# Design review: a nanobody against a Romboutsia DUF2190 family protein

The target was a DUF2190 family protein from Romboutsia, possibly a single domain of it: MARYIRKGDTVQKLNNTEQVILYGDVVKLSTRIGIAASTINPGEVGTVNIVGVYEIKAESDEVLAIGETVYLNESGNITKTVGNVVVGIAVEDKASGTPFARVKIG

The starting binder was a 118-residue nanobody (VHH): QVQLVESGGGLVQPGGSLRLSCVDSRSDVGYYVNNWYRQAPGKERELVAALFRDGSTFYADSVKGRFTISRDNAKNTVYLQMRDLKPEDTAVYYCNLRSITRADDDPWGQGTQVTVSS

The site on the target comprised strand residues Gly24, Asp25, Glu55, Lys57, Phe100 and Arg102, and loop residues Leu22, Tyr23, Ser60, Gly97 and Pro99. The nanobody initially met it through CDR2, CDR3 and framework Leu47. Numbering runs sequentially along each chain, without an antibody scheme.

All structures and binding effects described here were calculated, not measured. Every edit was to the binder, and each trial was compared with the parent sequence, the best design up to that point.

## Trial 1: F52L

Phe52 in CDR2 rested against target Lys57 and Pro99. Replacing it with leucine was predicted to be harmful, and the variant could not be placed on the target with confidence. The smaller, branched side chain probably covered the proline ring and the lysine's hydrocarbon stem less well than a flat ring did.

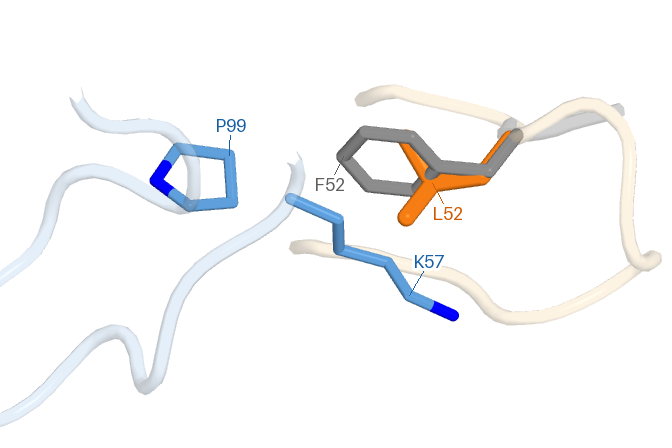
F52L laid onto the parent's pose near target Lys57 and Pro99, with the old side chain gray, the new one orange and target residues blue. In every panel, a dashed line is a polar contact in that particular model; the discussion ignores those that don't recur across predictions.

## Trial 2: F52W

The same phenylalanine, lying on target Lys57 and Pro99, became tryptophan. Computed binding went up, and the edit was carried forward. Trp52 kept the same partners, so the gain plausibly came from a broader aromatic face covering them more fully.

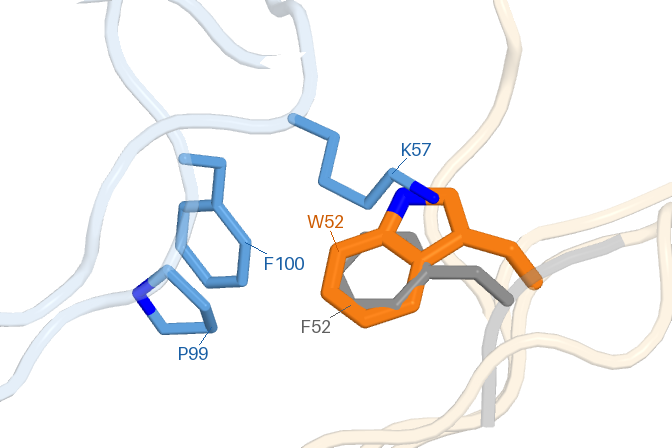
F52W with target Lys57, Pro99 and Phe100.

## Trial 3: Y31R and W52E

Tyr31 in CDR1 had been leaning on target Tyr23, and Trp52 on target Lys57 and Pro99. Exchanging both for charged residues was strongly disfavored by the calculation, leaving no reliable binding geometry. Glutamate might have paired with Lys57, but it offered no ring for the nonpolar patch. That explanation fit the leucine result, although Y31R may have contributed.

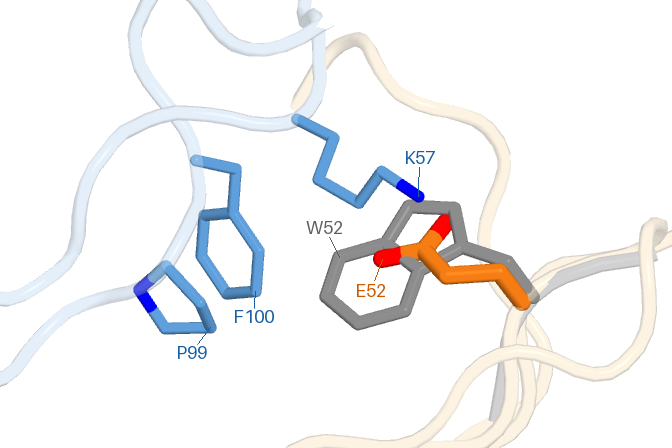
W52E superimposed on the parent's pose, beside target Lys57, Pro99 and Phe100.

## Trial 4: D54T

Asp54 in CDR2 formed a salt bridge with target Lys57. Threonine in its place was expected to reduce affinity, and the binder's position became uncertain. A neutral hydroxyl was probably a poor substitute for a carboxylate next to the lysine's positive charge.

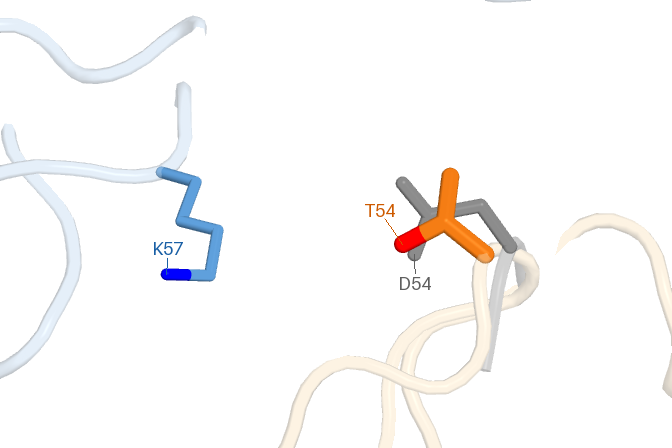
D54T and target Lys57.

## Trial 5: G30E, D54N and R98S

Gly30 in CDR1 had no stable partner, while Asp54 paired with target Lys57. Arg98 in CDR3 bridged to target Glu55 and lay against target Phe100, close to the like charge of target Arg102. Together the edits were predicted to destabilize the complex greatly, and no dependable pose emerged. Removing the charges that paired with Lys57 and Glu55 was the likely cause, though the individual effects could not be separated.

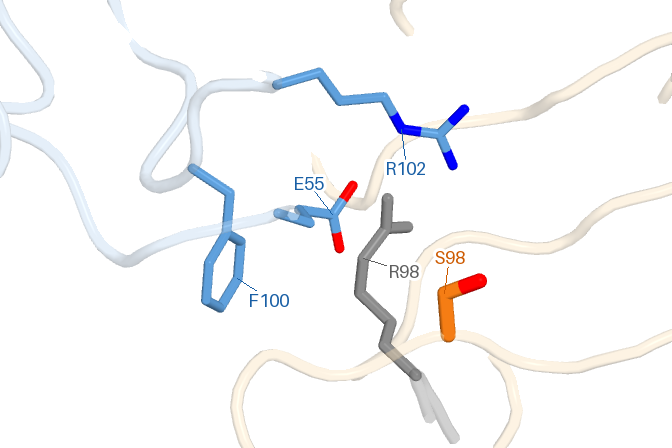
R98S with target Glu55, Phe100 and Arg102.

## Trial 6: R98S and I100M

Both edits fell in CDR3, where Arg98 engaged target Glu55 and Phe100, and Ile100 sat on target Gly24. Computed binding went down, and the docking was unresolved. Serine would have relieved any repulsion from target Arg102, but it could neither pair charges with Glu55 nor cover much of Phe100. That loss may have dominated, with methionine's share unknown.

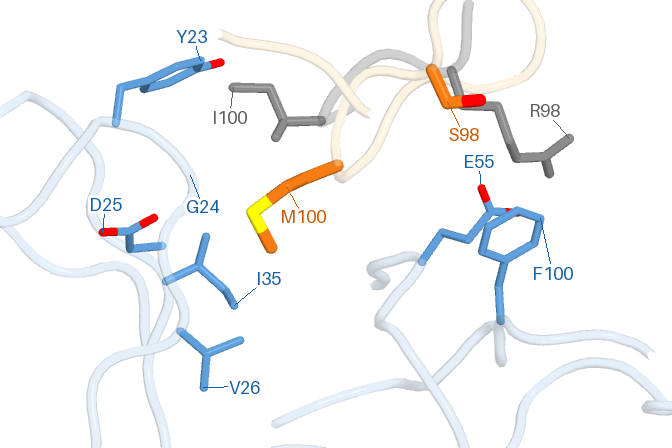
I100M and R98S among target Tyr23, Gly24, Glu55, Phe100 and nearby residues.

## Trial 7: G30S, I100P and T101V

Binder Gly30 made no lasting contact, Ile100 lay on target Gly24, and Thr101 only grazed target Tyr23. The combination was predicted to be very harmful and gave no trustworthy pose. The old contacts did not identify a cause. Glycine permits backbone angles that serine resists, proline restricts a loop, and valine lacks threonine's hydroxyl, so any of these could have mattered.

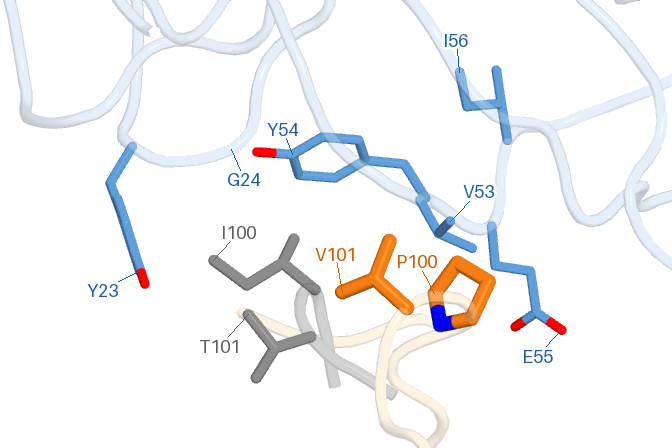
T101V and I100P overlaid on the parent's pose, near target Tyr23, Gly24 and Val53 through Ile56.

## Trial 8: R53K, D54E and S56F

In CDR2, Arg53 lay against target Leu22, hydrogen-bonded to the backbone of target Tyr23 and formed a salt bridge with target Asp25. Asp54 and Ser56 both made polar contacts with target Lys57. The edits were expected to reduce affinity sharply, and the complex could not be modelled confidently. Since the charges were preserved, geometry was the likelier problem. Lysine lacks arginine's planar array of donors, glutamate is longer than aspartate, and phenylalanine may have crowded Lys57.

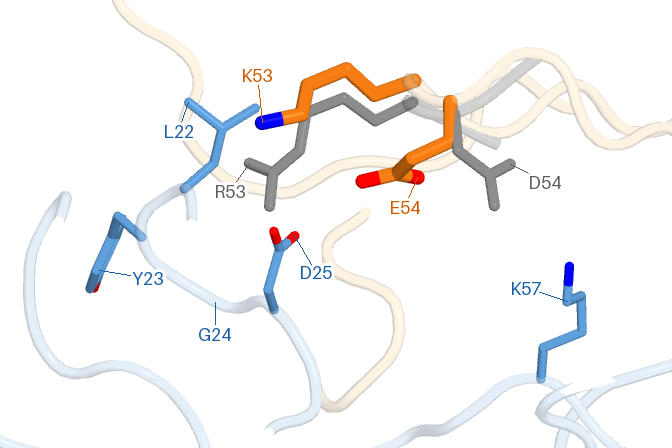
R53K and D54E placed on the parent's pose, with target Leu22, Tyr23, Gly24, Asp25 and Lys57.

## Trial 9: R53A and I100V

These edits shortened Arg53, which reached target Leu22, Tyr23 and Asp25, and Ile100, which covered target Gly24. Computed binding fell steeply, with no well-defined pose. Alanine could supply none of arginine's polar interactions, making it the stronger suspect, but valine was not tested alone.

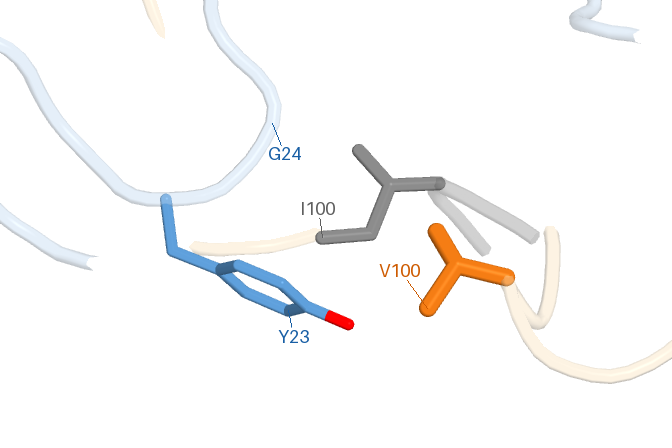
I100V laid onto the parent's pose next to target Tyr23 and Gly24.

## Trial 10: V29P and I100P

Prolines replaced Val29 in CDR1, which had no steady partner, and Ile100, which rested on target Gly24. The pair was favored by the calculation and joined the parent sequence. Pro29 stayed clear of the target, Pro100 brushed target Tyr23 and Glu55, and binder Thr101 gained a hydrogen bond to Tyr23. Stiffer loops may have presented the interface better. I100P had also appeared in trial 7, so its companions evidently mattered.

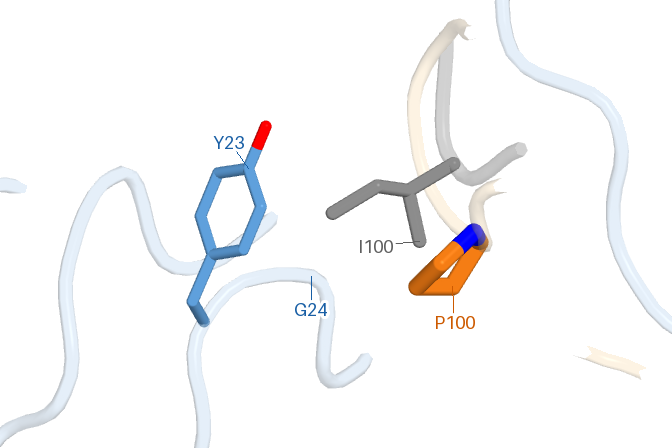
I100P with target Tyr23 and Gly24.

## Trial 11: Y31T, Y32I and S56A

In CDR1, Tyr31 now only skimmed target Tyr23 and Thr39, and Tyr32 had no consistent contact. Ser56 in CDR2 hydrogen-bonded to target Lys57. The edits were predicted to stabilize the complex, and all were kept.

Thr31 made no steady contact, Ile32 lightly touched target Gly24, and Ala56 packed against Lys57. In CDR3, Pro100 settled onto target Tyr23 as Thr101 lost its hydrogen bond and packing there, and Asp104 formed a salt bridge with target Arg102. Smaller CDR1 side chains may have let the loops seat differently, but no single edit could be credited.

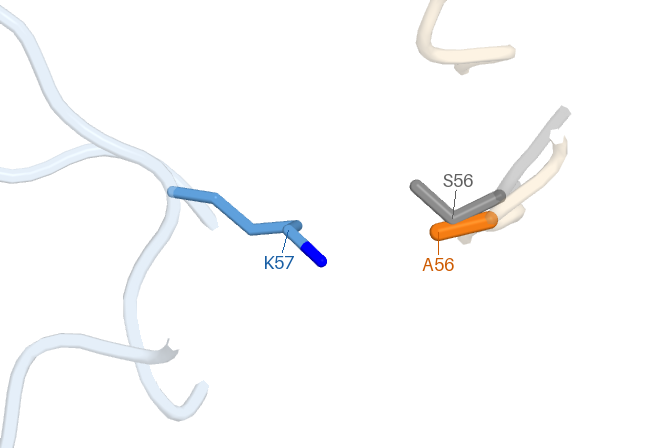
S56A beside target Lys57.

## Trial 12: D28S and T101R

Asp28 in CDR1 had no regular partner, and Thr101 was in marginal contact with target Tyr23. The pair was expected to enhance affinity and was adopted. Ser28 remained out of contact and Arg101 was still marginal, while Pro100 gained packing on target Gly24 and binder Asp104 lost its bridge to target Arg102. The new side chains' contacts did not explain the gain, which may have come from better seating of Pro100.

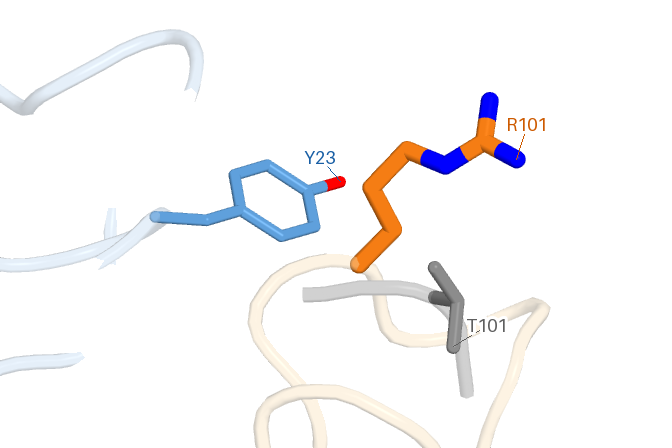
T101R near target Tyr23.

## Trial 13: R53S, F58M and P100G

Arg53 held target Leu22, Tyr23 and Asp25. Phe58, also in CDR2, lay across target Ser60, Gly97 and Pro99, and Pro100 covered target Tyr23 and Gly24. The calculation heavily disfavored the variant and found no convincing placement for it. Losing a charged anchor, an aromatic face and a rigid loop residue at once probably weakened several parts of the interface.

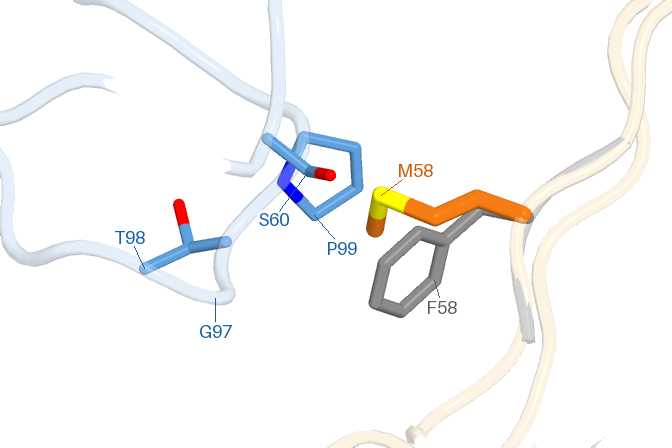
F58M superimposed on the parent's pose, with target Ser60, Gly97, Thr98 and Pro99.

## Trial 14: I32Y and P100M

Ile32, just touching target Gly24, reverted to tyrosine, and Pro100, on target Tyr23 and Gly24, became methionine. Computed binding went down a long way. Yet Tyr32 made a hydrogen bond to the backbone of target Lys57, and Met100 retained proline's partners. The contacts did not account for the drop, though added bulk or a looser CDR3 might have.

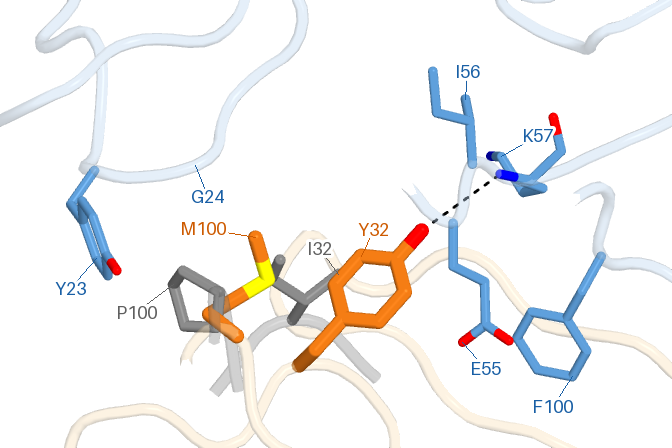
P100M and I32Y with target Tyr23, Gly24, Glu55, Ile56, Lys57 and Phe100.

## Trial 15: N34M

Asn34 in CDR1 had no persistent contact with the target. Methionine was predicted to be harmless but offered no clear gain, so it was not retained. It also made no steady contact, which probably explained the tolerance.

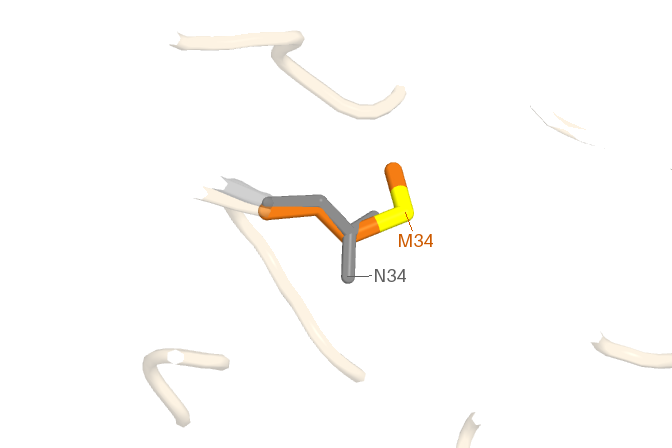
N34M, with no target residue near enough to be drawn.

## Trial 16: V33F

Val33 in CDR1 packed against target Phe100. Enlarging it to phenylalanine was predicted to destabilize the complex severely. Phe33 still reached Phe100, but binder Trp52, which also lay on that ring in the parent sequence, lost the contact. The new ring probably competed for space that valine had shared with the tryptophan.

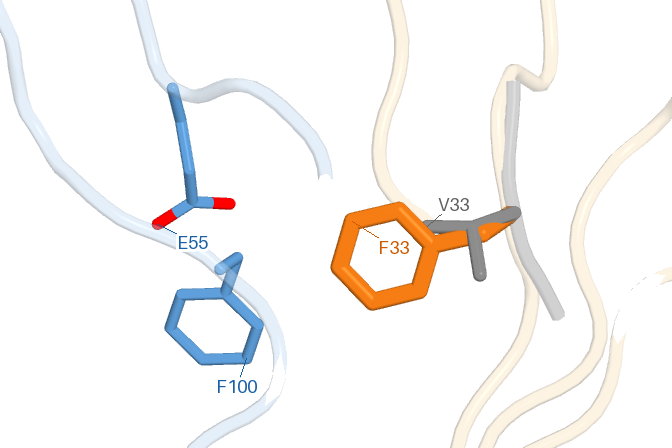
V33F with target Glu55 and Phe100.

## Trial 17: P100I and R101T

These edits restored the starting residues in CDR3, where Pro100 lay on target Tyr23 and Gly24, and Arg101 grazed Tyr23. The reversal was expected to reduce affinity greatly. Ile100 kept proline's partners and Thr101 packed on Tyr23, so lost contacts were not the explanation. Proline's backbone restraint, arginine's charge, or both may have mattered in this parent sequence.

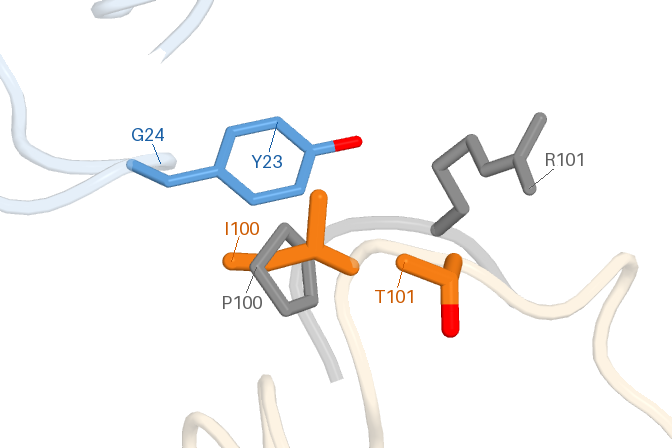
P100I and R101T beside target Tyr23 and Gly24.

## Trial 18: R102S

The binder's Arg102, in CDR3, sat near the target's own Arg102, placing like charges together. With serine, computed binding was essentially unchanged, and the parent sequence stood. Ser102 had no steady partner, and binder Asp104 regained its salt bridge to target Arg102. Water may have screened these charges enough that neither pairing counted for much.

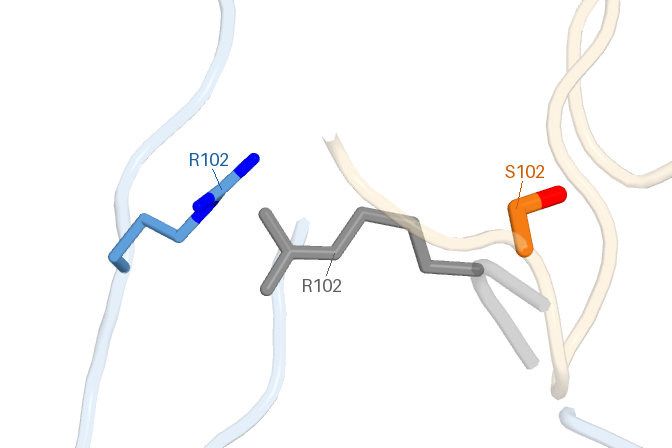
Binder R102S and target Arg102.

## The final design

The best design overall came from trial 12: QVQLVESGGGLVQPGGSLRLSCVDSRSSPGTIVNNWYRQAPGKERELVAALWRDGATFYADSVKGRFTISRDNAKNTVYLQMRDLKPEDTAVYYCNLRSPRRADDDPWGQGTQVTVSS

It carried D28S, V29P, Y31T, Y32I, F52W, S56A, I100P and T101R. Its predicted binding was far better than that of the starting nanobody, and its interface was modelled with confidence.

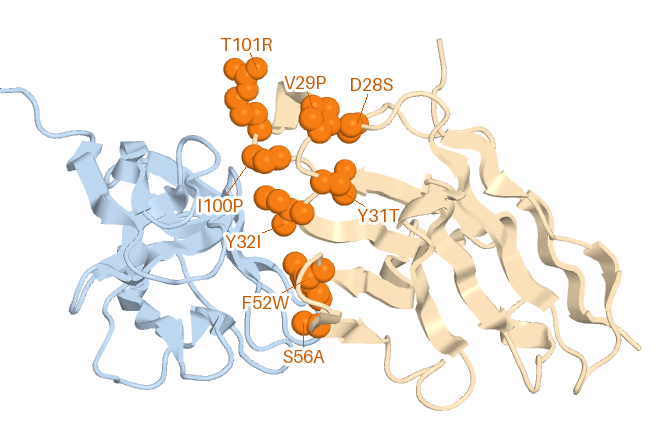
The whole final complex, with the target pale blue, the binder pale orange and side chains that differ from the start as orange spheres.

## What this target wants from a binder

The predictions favored a broad aromatic residue at binder position 52, with tryptophan the best tried, over target Lys57, Pro99 and Phe100. Beside it, the compact Val33 shared Phe100, and phenylalanine there was strongly disfavored. Binder Leu47 and Phe58 completed the packing around target Pro99, although Leu47 was never varied and Phe58 changed only with other edits.

Around this patch, the calculation favored complementary charges: binder Asp54 for target Lys57, Arg53 for target Asp25 and the Tyr23 backbone, and Arg98 for target Glu55. Every variant that altered one of them lost computed binding, even one that preserved charge, but only Asp54 was tested alone.

The favored combinations also placed proline at binder position 100 over target Tyr23 and Gly24, arginine at 101, a small residue at 56 against target Lys57, and Ser28, Pro29, Thr31 and Ile32 in CDR1. These preferences all came from grouped edits. Binder positions 34 and 102 each tolerated the one substitution tried.

The predictions argued against shrinking the ring at binder position 52, crowding it from position 33, or disturbing the charged anchors. An added hydrogen bond or salt bridge was not enough, by itself, to signal better computed binding.